Engineer: The target is anti-FlhC(2)FlhD(4) factor YdiV, from Enterobacteriaceae.

Target sequence: MHFSAFRLQQAIRNREFTPFYQPIVCATGGEVVGCEMLARWLHPQKGLLSAGNFIPAIEATGLGGALLRGLADEVCGDGQDLARSAGRRLMMTLNLSLSLVMTPLFRPHLLALSIRLEQAGMTPVFEITEREDIRAFPQAAVFRQLAAGGLRFAVDDFGTGHAGPASTVADRMIARTVSLARC

Starting minibinder: MSREEREEARRRAREMIRELERRGMDPEDLAALREFSDQELRSIDRLLKRGASLEEIKEVVREVMEAKRRRRR

Predicted starting complex, target first:
Amino acid sequence: MHFSAFRLQQAIRNREFTPFYQPIVCATGGEVVGCEMLARWLHPQKGLLSAGNFIPAIEATGLGGALLRGLADEVCGDGQDLARSAGRRLMMTLNLSLSLVMTPLFRPHLLALSIRLEQAGMTPVFEITEREDIRAFPQAAVFRQLAAGGLRFAVDDFGTGHAGPASTVADRMIARTVSLARC
Amino acid sequence: MSREEREEARRRAREMIRELERRGMDPEDLAALREFSDQELRSIDRLLKRGASLEEIKEVVREVMEAKRRRRR
Repeated sequence: MHFSAFRLQQAIRNREFTPFYQPIVCATGGEVVGCEMLARWLHPQKGLLSAGNFIPAIEATGLGGALLRGLADEVCGDGQDLARSAGRRLMMTLNLSLSLVMTPLFRPHLLALSIRLEQAGMTPVFEITEREDIRAFPQAAVFRQLAAGGLRFAVDDFGTGHAGPASTVADRMIARTVSLARC
Repeated sequence: MSREEREEARRRAREMIRELERRGMDPEDLAALREFSDQELRSIDRLLKRGASLEEIKEVVREVMEAKRRRRR
């Protein structure tokens, strides 16, 4: 599907996007250890659209930051409710593009979101869905700086979209955080 | 958590706030930190100790505080 930047901005302003959550279970014990936040679009004409139908357009138009900021209050509130219902801290994975991570002006918003989720009882892990070489300078340096500031990252293996321990050097730097979710 | 751990956390938060004041953080942002939890203050201290600029810390503090205000009714 093709959507213009204007239409996508309008959808964000009108709160047509909503977060959905998919459980993450422990591979050895089967208990729920967290969730993956997945954006959905409640499109007024097309109905409920999954991320695959609109995220490429969001990324092509540079609106990933605006989308995430538009969902942040709901995601933090939902995270609090989920952690309270579980009676313990849960992991939450959130998908980010590499280009958004590399955007310096967005960095304070990522840090603030992470602090808010931690306070809500969630441990956020930001999954990088692009498979560009994140080991190369300056990408690796940015990831190290953000990780030192408290952000946790994971990288999907070779663009398949599988959630997992990862297959890159940068994954090995931050995959230890995702390994805590493996029980 | 132990009493000693809580006391150390409060000491570190006070030291962090004094350092931000020395670097010139405005009084409004310093006052906002008084509404932060111990966990939130530890997160700000981590940013300071890992070399975040004063401007980045200000933006993080302001966004967290604005979200807290939206959450109150």

Analyst: All structures and binding effects discussed here are computed predictions, not experimental findings.

Engineer: Would R70V in the binder tighten or loosen the grip on the target?

Analyst: Loosen it greatly, the prediction says. R70, on binder helix 4, forms a salt bridge with target D73, though it also lies near the like charge of target R116. With valine, the binder has no reliable placement. Losing the bridge probably costs more than easing the repulsion gains.

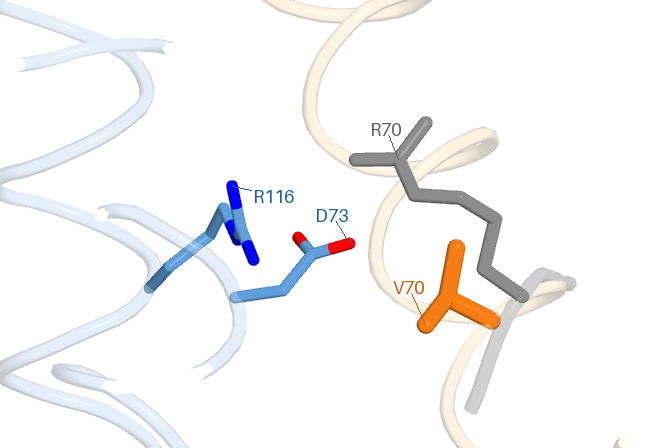
R70V is overlaid on the reference pose near target D73 and R116, with the old side chain gray, the new one orange and target residues blue. Throughout, dashed lines are the polar contacts of just the one model drawn; the text counts only contacts that most of the models share.

Engineer: With S43Y, is binding to the target tightened or loosened?

Analyst: Loosened a great deal, by the look of the prediction. S43, on binder helix 3, rests against target I115, and the tyrosine variant finds no convincing fit. There may be too little room for an aromatic ring.

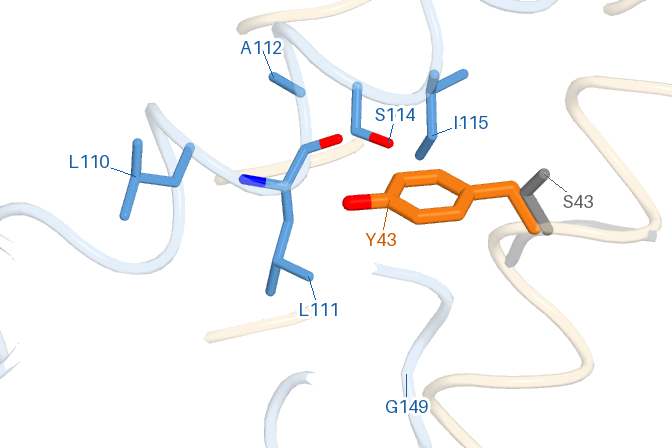
S43Y is overlaid on the reference pose near target L111, I115 and G149.

Engineer: Will the target be bound less tightly after E56K?

Analyst: Yes, much less tightly, as modelled. E56, on binder helix 4, lies against target R107 and L111. Lysine would put a positive charge beside that arginine, which may be why the binding pose becomes uncertain.

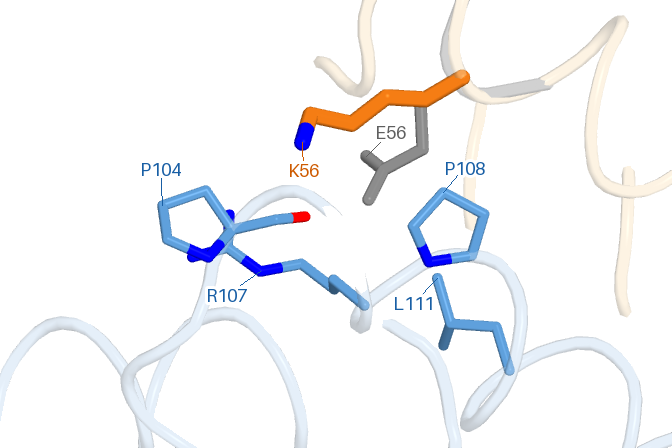
E56K is overlaid on the reference pose near target R107, P108 and L111.

Engineer: Would E40H strengthen or weaken the grip?

Analyst: It is predicted to weaken it sharply. E40, on binder helix 3, touches target I115 and Q119, while histidine yields no trustworthy pose. A rigid ring may be unable to follow that surface as the flexible glutamate does.

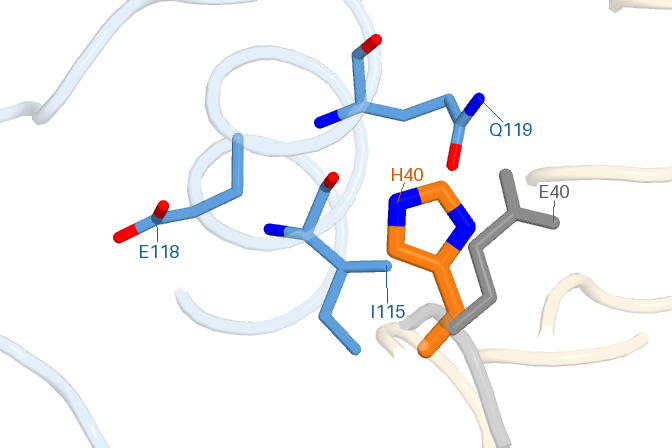
E40H is overlaid on the reference pose near target I115, E118 and Q119.

Engineer: With S43G, is binding tightened or loosened?

Analyst: Tightened, going by the prediction, so this variant becomes the reference. Where serine sits against target I115, glycine only grazes it. No new contact at this position explains the gain, but taken with the tyrosine result, it suggests that less bulk lets the helix settle better.

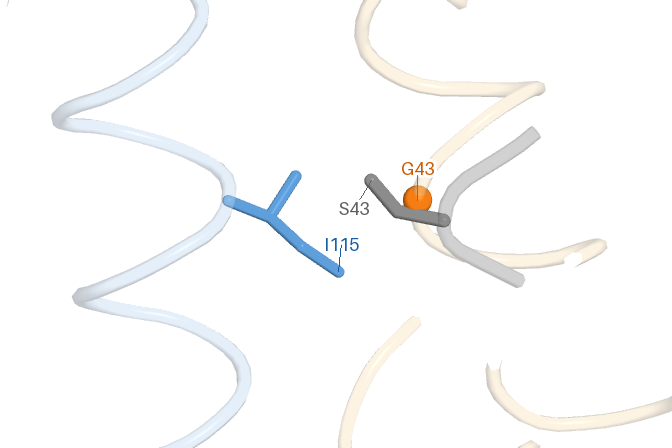
S43G is shown beside target I115.

Engineer: Will the target be held less tightly after V60T?

Analyst: Yes, a far weaker hold is expected. V60, on binder helix 4, nestles among target P108, L111 and A112, and with threonine the binder cannot be placed with confidence. The two side chains are similar in shape, so the likely cost is putting a hydroxyl into a nonpolar patch.

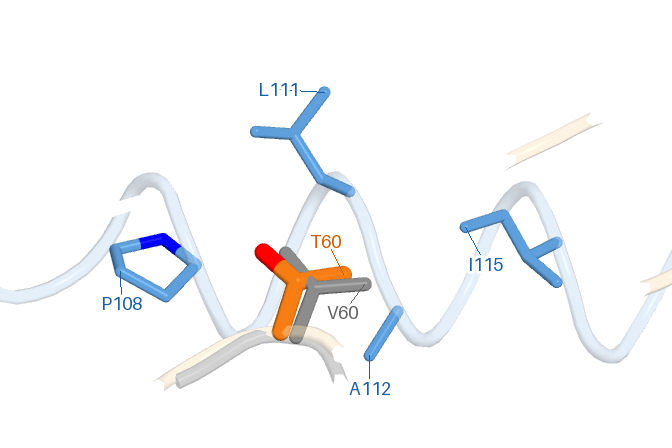
V60T is shown with target P108, L111, A112 and I115.

Engineer: Would E40D tighten or loosen the hold on the target?

Analyst: Loosen it considerably, by prediction. Glutamate reaches target I115 and Q119, but aspartate gives no dependable arrangement. It keeps the charge and is one methylene shorter, so negative charge alone seems insufficient.

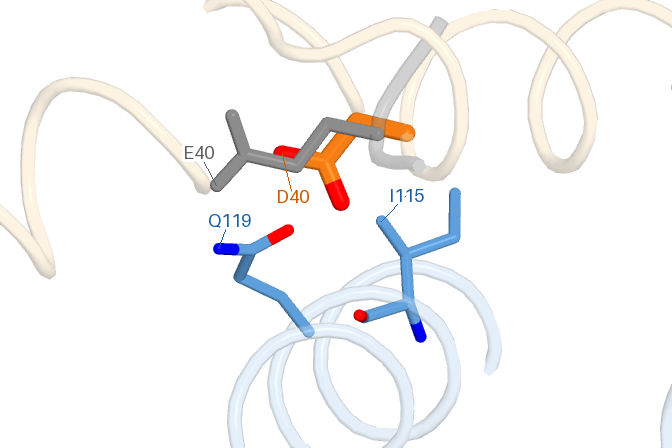
E40D is overlaid on the reference pose near target I115 and Q119.

Engineer: With E59K, is binding stronger or weaker?

Analyst: Far weaker, as computed. E59, on binder helix 4, leans on target P108, and lysine leaves the pose unresolved. That contact alone does not explain the loss, though the reversed charge may be unwelcome near target R107.

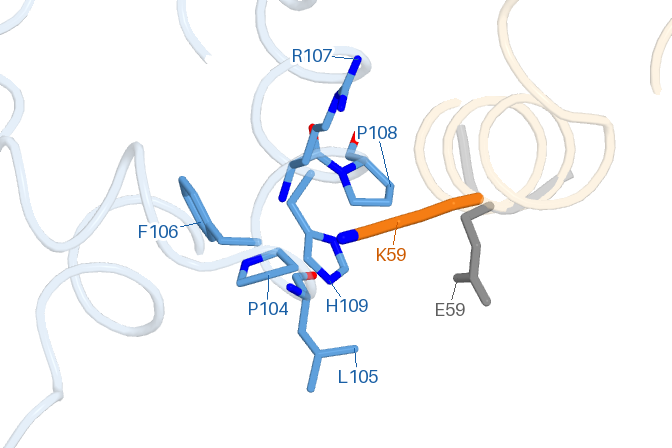
E59K is overlaid on the reference pose near target R107, P108 and H109.

Engineer: Will the target be bound less tightly after S37T?

Analyst: No, much more tightly in the prediction, and S37T joins S43G in the reference. S37, in a binder loop, hydrogen-bonds to target Q119. Threonine keeps that bond and also packs against Q119, so its extra methyl group plausibly improves the fit.

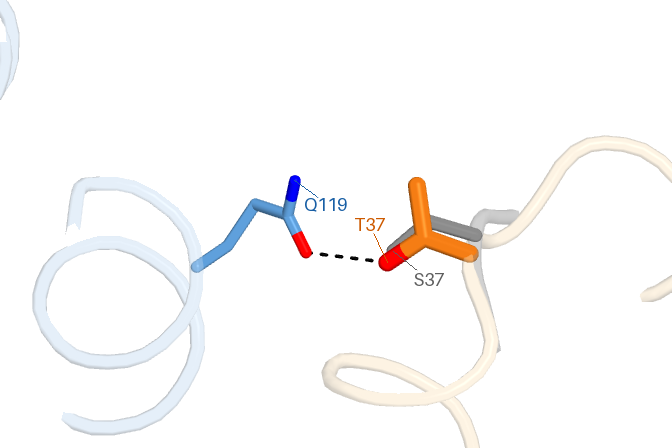
S37T is shown beside target Q119.

Engineer: Would E40R tighten or loosen the grip?

Analyst: The modelled grip loosens severely. In place of glutamate's contacts with target I115 and Q119, there is no credible pose. Arginine is long and flexible but positive, which suggests that reach alone is not enough either.

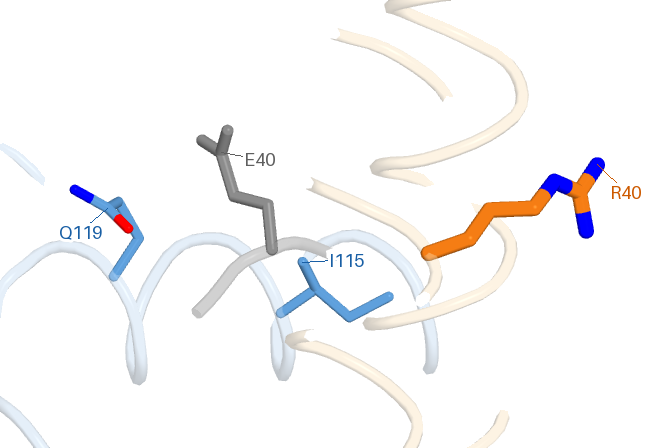
E40R is overlaid on the reference pose near target I115 and Q119.

Engineer: With R50Q, is binding to the target tightened or loosened?

Analyst: Tightened, according to the prediction, so the reference gains R50Q. At this position on binder helix 3, both arginine and glutamine rest on target A148, so the contacts do not explain the improvement. Removing a positive charge in the neighborhood of target R107 might help.

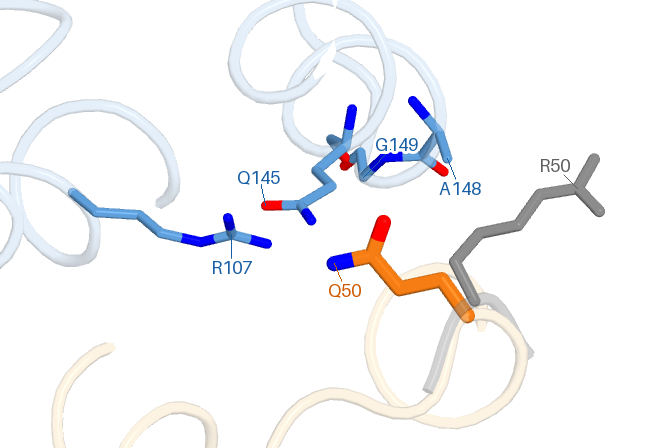
R50Q is shown with target R107, Q145, A148 and G149.

Engineer: Will the target be held less firmly after E40I?

Analyst: Yes, far less firmly, as predicted. Isoleucine might seem a natural partner for target I115, but glutamate also meets the polar target Q119, and the variant has no clear placement. Since histidine, aspartate and arginine also fare badly, this position appears to need glutamate's length and charge together.

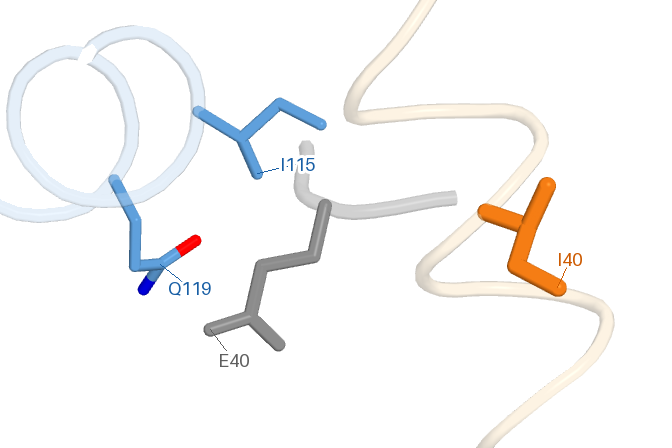
E40I is overlaid on the reference pose near target I115 and Q119.

Engineer: Would E63D strengthen or weaken the hold?

Analyst: It is expected to weaken it greatly. E63, on binder helix 4, hydrogen-bonds to target H109 and lies against both H109 and A112. Aspartate leaves the pose in doubt, perhaps because the shorter chain cannot make the bond while keeping that packing.

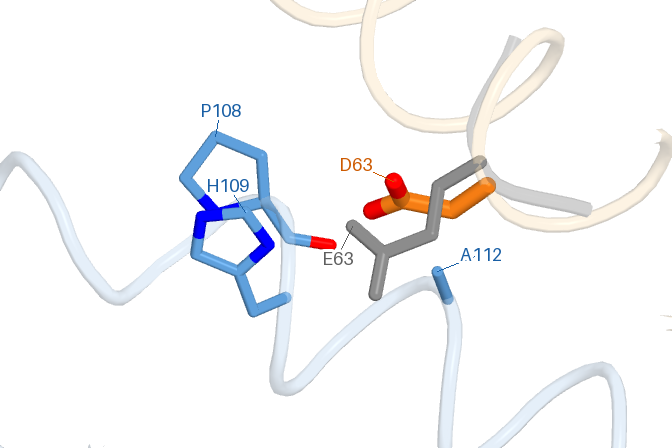
E63D is overlaid on the reference pose near target P108, H109 and A112.

Engineer: With Q50N, is binding tightened or loosened?

Analyst: Seemingly neither. Predicted binding is about the same, and the reference keeps Q50. Asparagine retains the contact with target A148 and adds a hydrogen bond to its backbone, with no evident net benefit. Either neutral amide appears to suit the site.

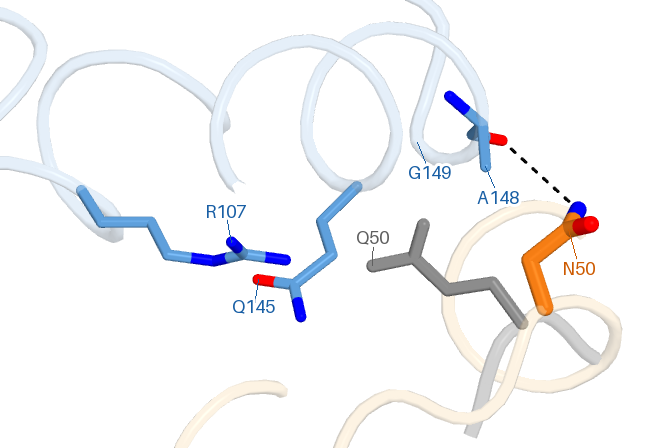
Q50N is shown with target R107, Q145, A148 and G149.

Engineer: Will the target be bound less tightly after V64P?

Analyst: Yes, the computed binding is much weaker. V64, on binder helix 4, makes nonpolar contact with target A112 and I115, whereas proline gives no reliable pose. Proline lacks the backbone hydrogen used in helical bonding, so it probably distorts a helix that carries much of the interface.

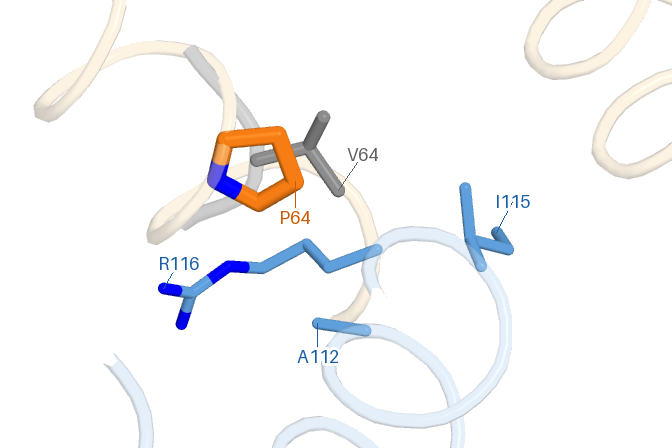
V64P is overlaid on the reference pose near target A112, I115 and R116.

Engineer: Which design comes out best overall?

Analyst: The one carrying S37T, S43G and R50Q. It is predicted to bind far better than the starting design, with a confidently modelled interface.

Its sequence: MSREEREEARRRAREMIRELERRGMDPEDLAALREFTDQELRGIDRLLKQGASLEEIKEVVREVMEAKRRRRR

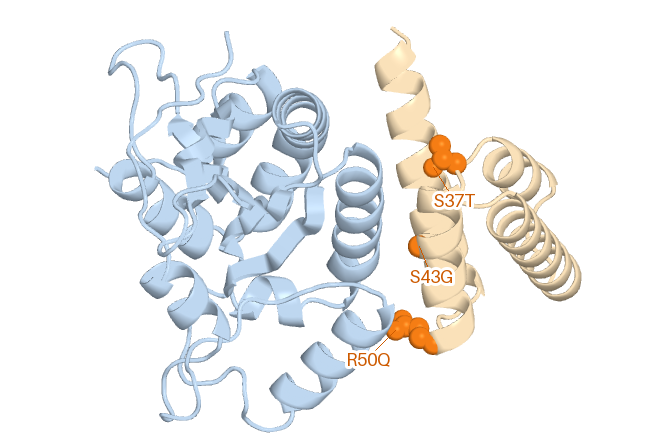
The whole final complex is shown with the target pale blue, the binder pale orange and the side chains changed by S37T, S43G and R50Q as orange spheres.

Engineer: What does this target want from a binder?

Analyst: The predictions favor an intact helix 4 whose nonpolar V60 and V64 cover target P108, L111, A112 and I115. Around that patch, they favor complementary polar side chains with enough reach. In the final model, binder E56 forms a salt bridge with target R107, binder R70 forms another with target D73, and binder E63 hydrogen-bonds to target H109.

Elsewhere on the binder, they favor threonine at 37 to bond with and pack against target Q119, glutamate at 40 across target I115 and Q119, glycine at 43, and a neutral amide at 50 beside target A148.

They argue against a bulky ring at 43, lysine at 56 or 59, a hydroxyl at 60, proline at 64, a shorter acid at 63, and giving up the salt bridge at 70. At 40, they favor none of the alternatives tried, even one that keeps the charge.